Tuning a nanobody against a bleomycin resistance protein

The target is a bleomycin resistance protein from Pseudonocardiaceae, possibly a single domain of it. The site lies mostly on beta strands, with neighboring loops, and mixes aromatic, polar and charged side chains.

Target sequence: MADELTIPLLPCPSIDEIASFYEMLGFEITYRQTRPNPHVAVRRDAINLHFFGMDDYDPAQSYSTCLVIVADTNELYEAFAAGMRSVHGKRLIAGIPRMTRPRLRNDRYTGFTVVDPGGNWIRIH

The binder is a nanobody of 115 residues, with three binding loops, CDR1, CDR2 and CDR3.

Starting sequence: QVQLVESGGALVQPGGSLRLSCAASGFTIRLGVVRWYRQAPGKEREWVAGMLVVLGSTSYEDSVKGRFTISRDDARNTVYLQMNSLKPEDTAVYYCNVILRKDYWGQGTQVTVSS

The two are predicted to dock like this:
Amino acid sequence: MADELTIPLLPCPSIDEIASFYEMLGFEITYRQTRPNPHVAVRRDAINLHFFGMDDYDPAQSYSTCLVIVADTNELYEAFAAGMRSVHGKRLIAGIPRMTRPRLRNDRYTGFTVVDPGGNWIRIH
Amino acid sequence: QVQLVESGGALVQPGGSLRLSCAASGFTIRLGVVRWYRQAPGKEREWVAGMLVVLGSTSYEDSVKGRFTISRDDARNTVYLQMNSLKPEDTAVYYCNVILRKDYWGQGTQVTVSS
């Protein structure tokens, strides 16, 4: 069957910073380039995200977002949280970057959001 | 069925050139990130070069910059690694890797640079 693939390509002020952030969350850097246009690609399982660097970009002014549908939101949340604790000693719960927590509701976990260093909202459900 | 086949590995003298091919079947190589790796005997596999194929962007490990060039032939669904000014240190099995939904690897092709 067709193998079409959609890949979000999101802005950030620093591809080095975004790369370190996603490596902390267990992503692999699959492509990296500083010239002519800064670009980094990251991948974790079927989650494939690309970022382009813009020196003057303000993460606080970002409206960039994408939706990531996963089989088990809490399992992914716990993996991301473990990465954050291993690097920062705690989860990042405020500011940019940060991550919200899924809630247990009707015996199922809700989604959660990662706000990355580019101010991009990665909404996981 | 997805398949990657490398070819073009050979024995060459120092200063010589080779062109490696990475031919894909079962998917369109233009959709992927193509990476070339190499592994010398007794050493860990190391990244050599990469191409974000749809955009034509390329990146190279420092020791091969200026000597190695990635190119593509969309009609043949193939990516190439042109290796010039070869040195004994370039001796290795060269692997093509393509990243899409999952990683695809070829079986490797042997390059030997020896006088």

All structures and outcomes here are computed predictions, and none has been tested in the laboratory. Numbering runs sequentially along each chain, without an antibody scheme. Changes always refer to the binder, and each mutant is made from and compared with the best design so far, called the baseline. The first baseline is the starting design, which the prediction cannot place reliably on the target.

1. L52G removes a CDR2 side chain whose contacts are unknown. Predicted binding is weaker, and the baseline stays. The mutant has no reliable placement either. Glycine gives up hydrophobic surface and loosens the backbone, either of which could be the cost.

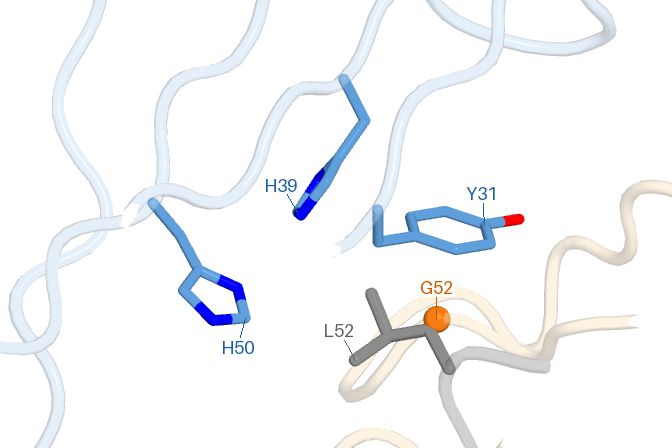
L52G near target Y31, H39 and H50, with the old side chain gray, the new one orange and target residues blue. Each close-up shows one of several predicted models, with close polar atoms joined by dashes; the description keeps to bonds found in a majority of the models.

2. L52Y puts an aromatic ring in place of the same leucine. This mutant scores below the baseline and is dropped. Its position on the target remains uncertain, so contacts cannot explain the result, but neither removing nor enlarging this side chain has helped.

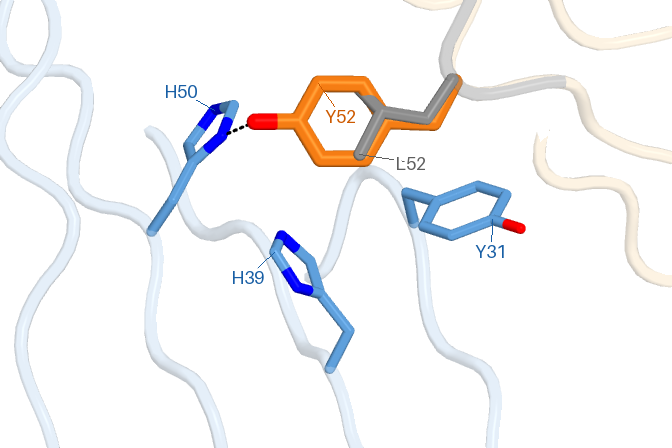
L52Y with target Y31, H39 and H50.

3. G50L/D103N adds bulk in CDR2 and removes a negative charge from CDR3, at positions with no known partners. The pair is predicted to be damaging and is not kept. No dependable binding mode emerges, and the two effects cannot be separated.

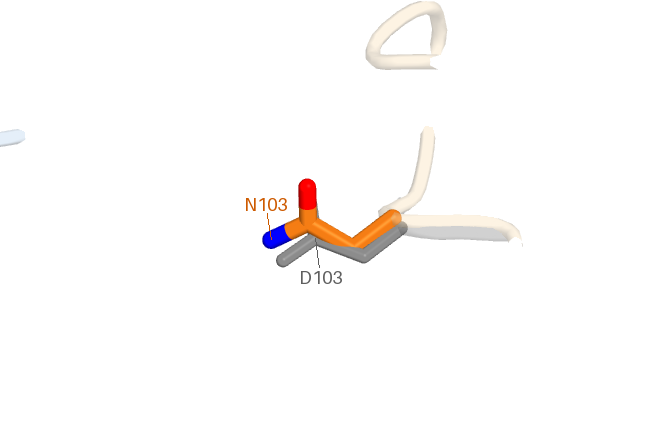
D103N, with the old binder laid onto the new pose and no target residue close enough to draw.

4. R35G/R101K strips an arginine from CDR1 and swaps one in CDR3 for lysine, neither having established contacts. Predicted binding weakens, leaving the baseline in place. The complex is still unresolved, so the conservative change cannot be judged apart from the drastic one.

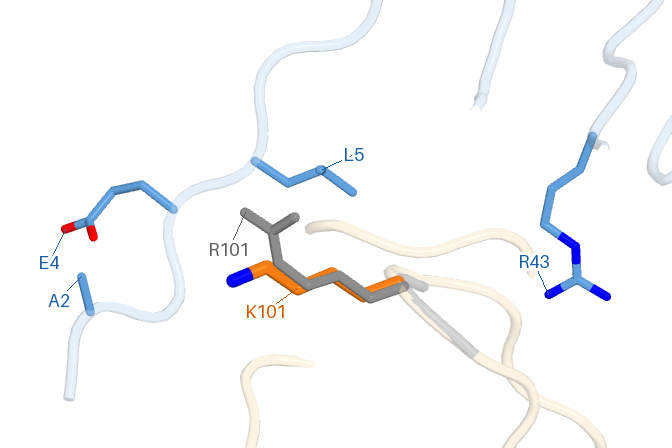
R101K with target A2, E4, L5 and R43.

5. L31F/R101H brings rings into CDR1 and CDR3, again replacing residues whose partners are unknown. The mutant scores below the starting design and is set aside. It too lacks a trustworthy placement, so there is no structural explanation to offer.

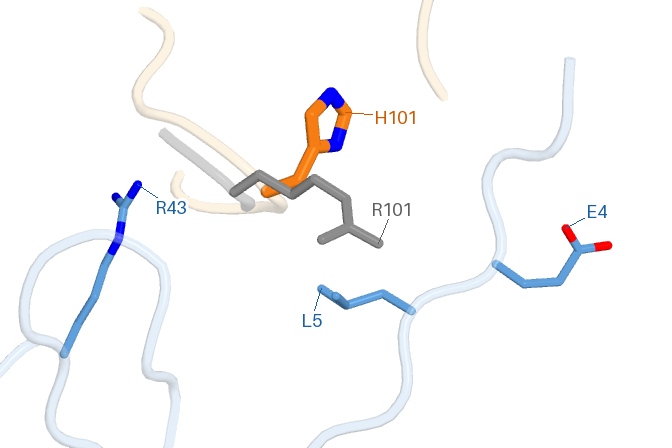
R101H with target E4, L5 and R43.

6. L55W/S57W/R101K puts two tryptophans into CDR2 and a lysine into CDR3 of the still unplaced starting design. Predicted binding is far stronger, and this becomes the baseline. A defined interface appears. Binder W57 lies against target Y31, Q33, N37 and H39, and its backbone hydrogen-bonds to Y31. Binder W55 grazes target L9 and H39, while the backbone of K101 bonds to target R43. Broad indole rings plausibly suit the exposed face of these strands, although the three changes share the credit.

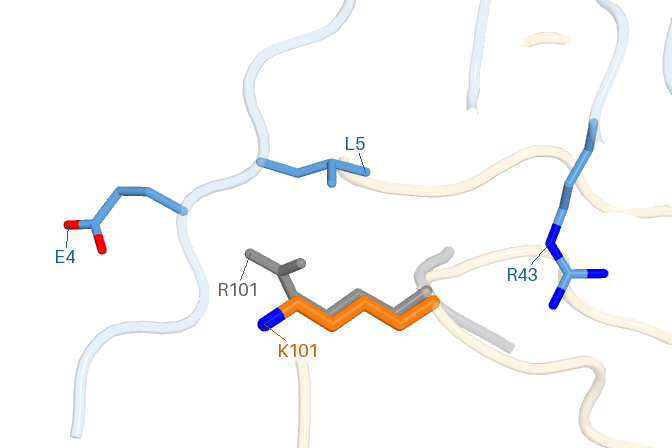
R101K with target E4, L5 and R43.

7. W57S/K101R reverses two of those changes, taking the ring away from target Y31, Q33, N37 and H39 and replacing the lysine whose backbone bonds to R43. It scores below the baseline, so both reversals are discarded. Binder S57 retains only the backbone bond to Y31, R101 turns to target L5 and the backbone of E4, and W55 settles against target L9. Since this mutant differs from the start only by L55W, that tryptophan seems sufficient to define a binding mode, with the other two changes together adding to it.

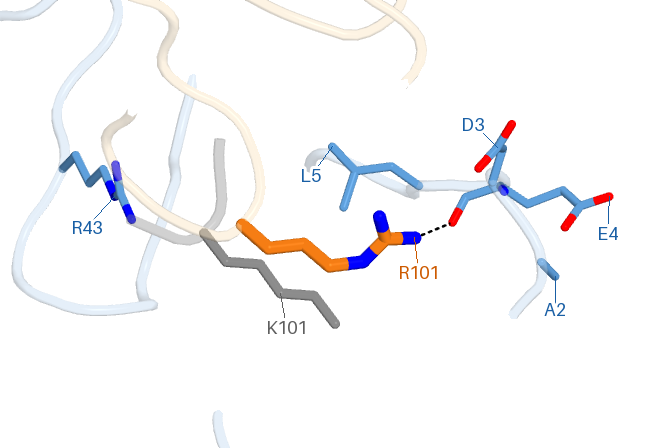
K101R with target A2, D3, E4, L5 and R43.

8. D103E lengthens a CDR3 acid that forms a salt bridge with target R43 while sitting near the like charge of target E28. The change is predicted to be advantageous and is carried forward. Glutamate has the same partners, so the contacts alone do not explain the gain. Its extra methylene may allow a better approach to the arginine or more room to avoid E28.

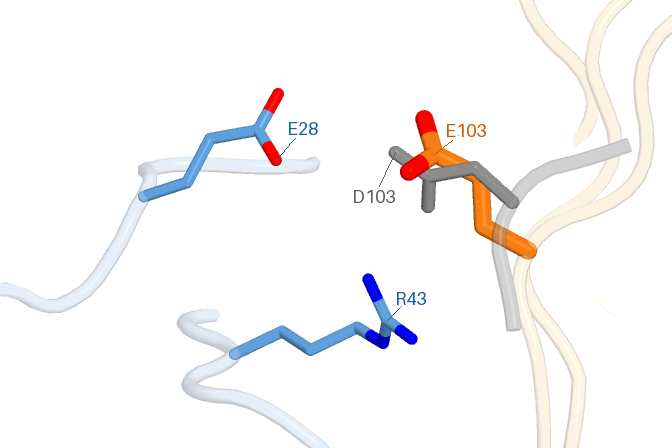
D103E with target E28 and R43.

9. L52A/W55Q/W57Y alters three CDR2 residues: L52 rests on target Y31 and H39, W55 brushes L9 and H39, and W57 covers Y31, Q33, N37 and H39. Predicted binding is much weaker, and the baseline stands. The mutant can no longer be placed reliably. Each change reduces nonpolar surface around target H39, which suggests that the cluster matters as a whole without singling out any member.

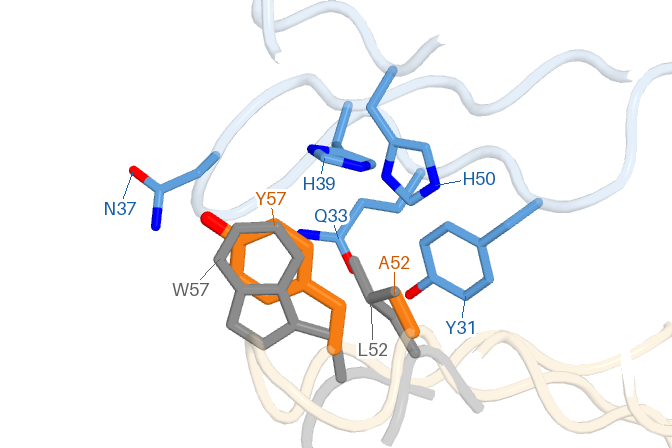
W57Y and L52A with target Y31, Q33, N37, H39 and H50.

10. L52I moves the branch point of the side chain that meets target Y31 and H39. The mutant scores below the baseline and is not kept. Isoleucine reaches the same residues, and the binder even gains packing between W55 and target H39 and a backbone bond from L100 to target N48. These contacts do not account for the loss. With glycine and tyrosine also disfavored, the position probably depends on leucine's particular shape.

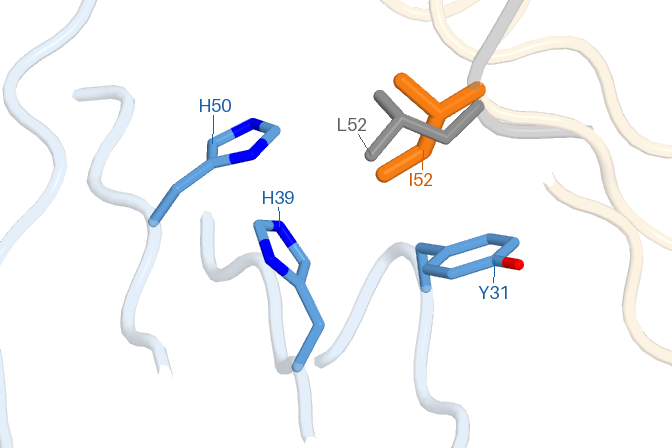
L52I with target Y31, H39 and H50.

11. F27K/L31N/R35H changes CDR1, where F27 skims target D3, L31 lies against D3, and R35 forms a salt bridge with target E28 while touching T30. The combination is predicted to be severely damaging and is dropped. The defined binding mode disappears. Histidine is shorter than arginine and mostly neutral, so losing the salt bridge is a plausible cause, but making two hydrophobic positions polar could also unsettle the loop.

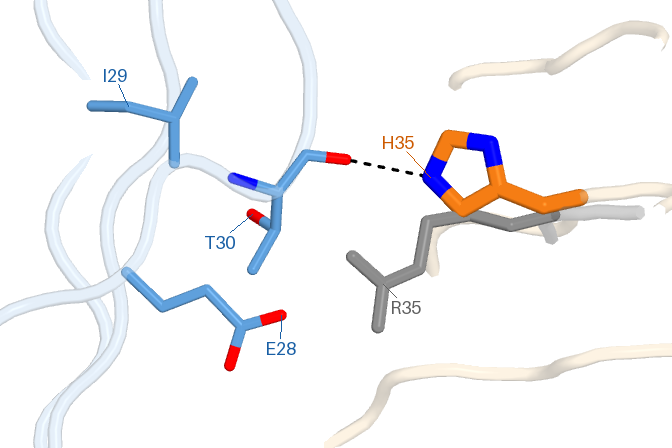
R35H with target E28, I29 and T30.

12. V33I/K102L enlarges a CDR1 valine that touches target Y31 and replaces a CDR3 lysine at the fringe of target R43. Predicted binding is stronger, making this the new baseline. Binder I33 spans target T30 and Y31, L102 meets target A46, and the backbone of K101 gains a hydrogen bond to target N48. Better filling of the interface and removal of a positive charge near R43 could both contribute.

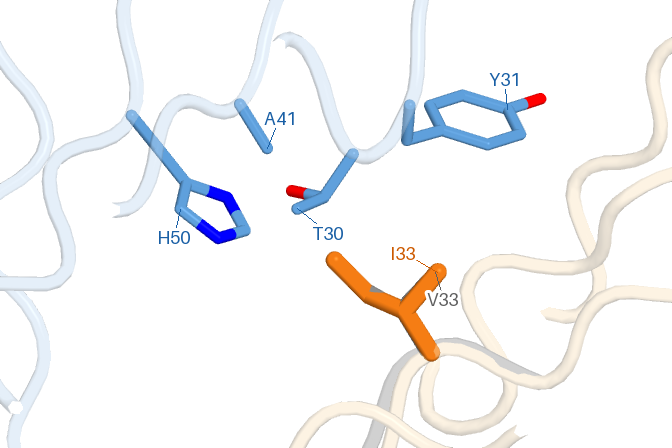
V33I with target T30, Y31, A41 and H50.

13. L31Y replaces the CDR1 leucine lying against target D3. It scores below the baseline, and leucine stays. The binder's new tyrosine finds no lasting partner, and the contact between L102 and target A46 is also lost. A rigid ring may fit this edge poorly and shift the binder enough to affect another loop.

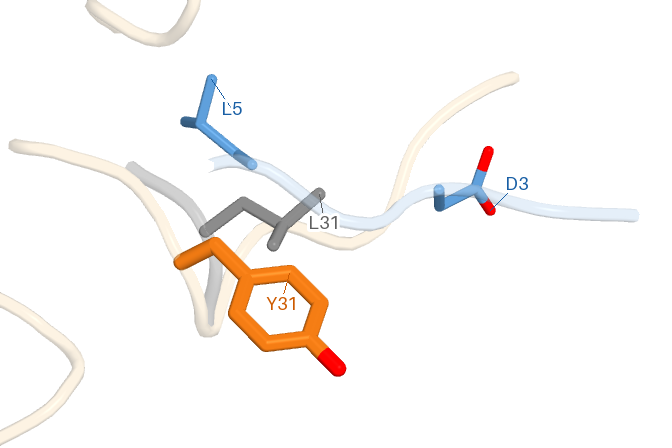
L31Y with target D3 and L5.

14. L52F/T58A/S59R changes three CDR2 neighbors of target Y31. Binder L52 also touches target H39 and H50, T58 bonds to Y31 through its backbone, and S59 hydrogen-bonds to the backbone of target R32. Predicted binding falls sharply, so none is kept. F52 and A58 preserve their predecessors' contacts, whereas R59 lies along Y31 and Q33 and loses the bond to R32. That loss may matter, as may crowding by the two larger side chains.

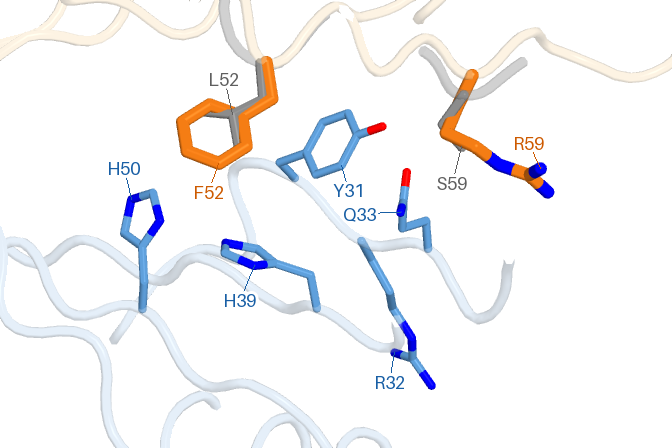
L52F and S59R with target Y31, R32, Q33, H39 and H50.

15. S59A removes just the hydroxyl from the serine that touches target Y31 and bonds to the R32 backbone. The change is predicted to be damaging, and serine is retained. Alanine still meets Y31 but cannot make the bond, and binder L102 loses touch with target A46. Because so little else is altered, this points to the hydroxyl as a useful anchor, consistent with the arginine mutant.

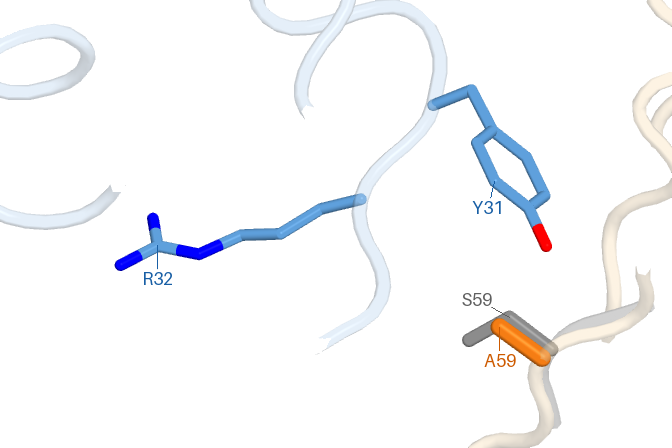
S59A with target Y31 and R32.

16. W57S/I99A/E103D shortens three side chains: W57 over target Y31, Q33, N37 and H39, I99 in CDR3 against T30 and R43, and E103 paired with R43. The mutant scores far below the baseline and is discarded. Binder S57 reaches only Y31 and A99 only T30, while D103 keeps the salt bridge. Binder W55 presses closer to target L9 and H39, but K101 and L102 lose their contacts with target N48 and A46, and binder R35 now sits near the like charge of target R43. Lost packing probably contributes, along with the return to an aspartate already predicted to be less favorable.

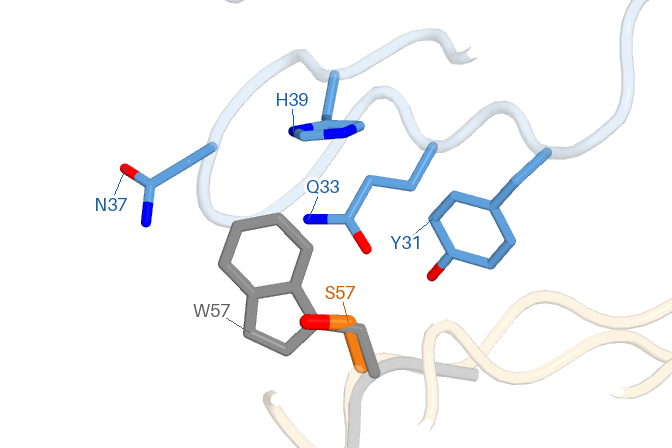
W57S with target Y31, Q33, N37 and H39.

17. L31M/I99V exchanges the leucine beside target D3 for a flexible methionine and trims the isoleucine touching target T30 and R43. Predicted binding is stronger, and both changes are kept. Binder M31 only brushes target D3 and L5, while V99 holds T30 and no longer packs against R43. The contacts offer no clear reason for the gain. Relief of crowding is possible, but neither change is tested alone.

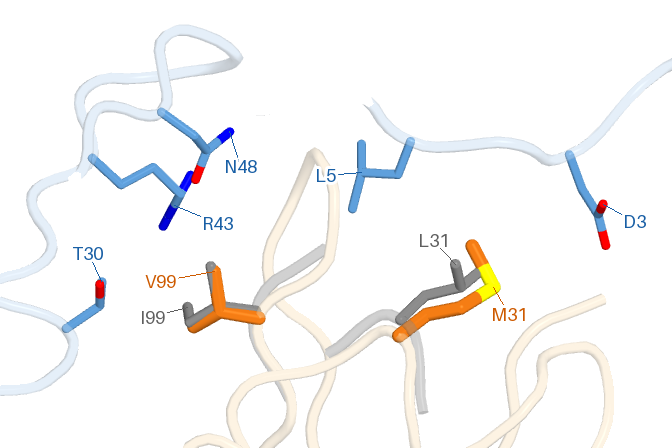
I99V and L31M with target D3, L5, T30, R43 and N48.

This last mutant is the best design overall. It carries L31M/V33I/L55W/S57W/I99V/R101K/K102L/D103E, scores far above the start and has a confidently predicted interface.

Final sequence: QVQLVESGGALVQPGGSLRLSCAASGFTIRMGIVRWYRQAPGKEREWVAGMLVVWGWTSYEDSVKGRFTISRDDARNTVYLQMNSLKPEDTAVYYCNVVLKLEYWGQGTQVTVSS

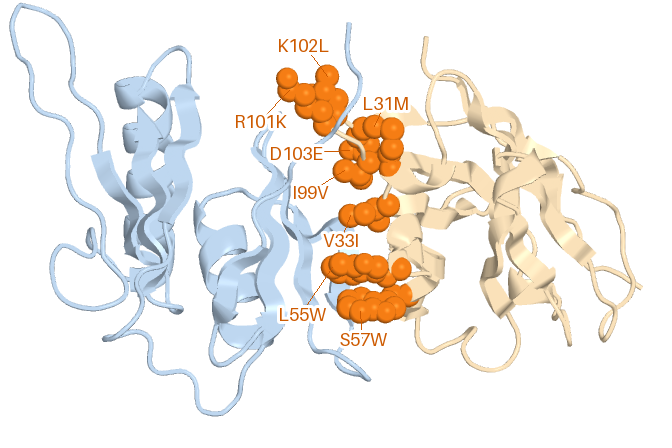
The final complex, with the target pale blue, the binder pale orange and side chains that differ from the start shown as orange spheres.

The predictions favor a binder that covers target Y31 and H39 with a hydrophobic CDR2 cluster. That means leucine at 52 and tryptophan at 57, with tryptophan at 55 apparently helping to establish the binding mode despite its light contacts. Hydrogen bonds secure this region: the backbones of binder W57 and T58 bond to target Y31, and the small hydroxyl side chain of S59 reaches the backbone of target R32.

Around that core, the favored designs use moderately sized aliphatic residues, with binder I33 and V99 against target T30 and L102 against target A46, although these arrive in paired changes. Binder K101 also touches A46 and bonds through its backbone to target N48. Complementary charges complete the interface: binder R35 pairs with target E28, and an acid at 103, preferably glutamate, pairs with target R43.

The predictions argue against replacing binder L52, even with isoleucine, removing the hydroxyl at 59, or putting tyrosine at 31. On the less direct evidence of combined changes, they also disfavor shrinking the CDR2 tryptophans or giving up R35.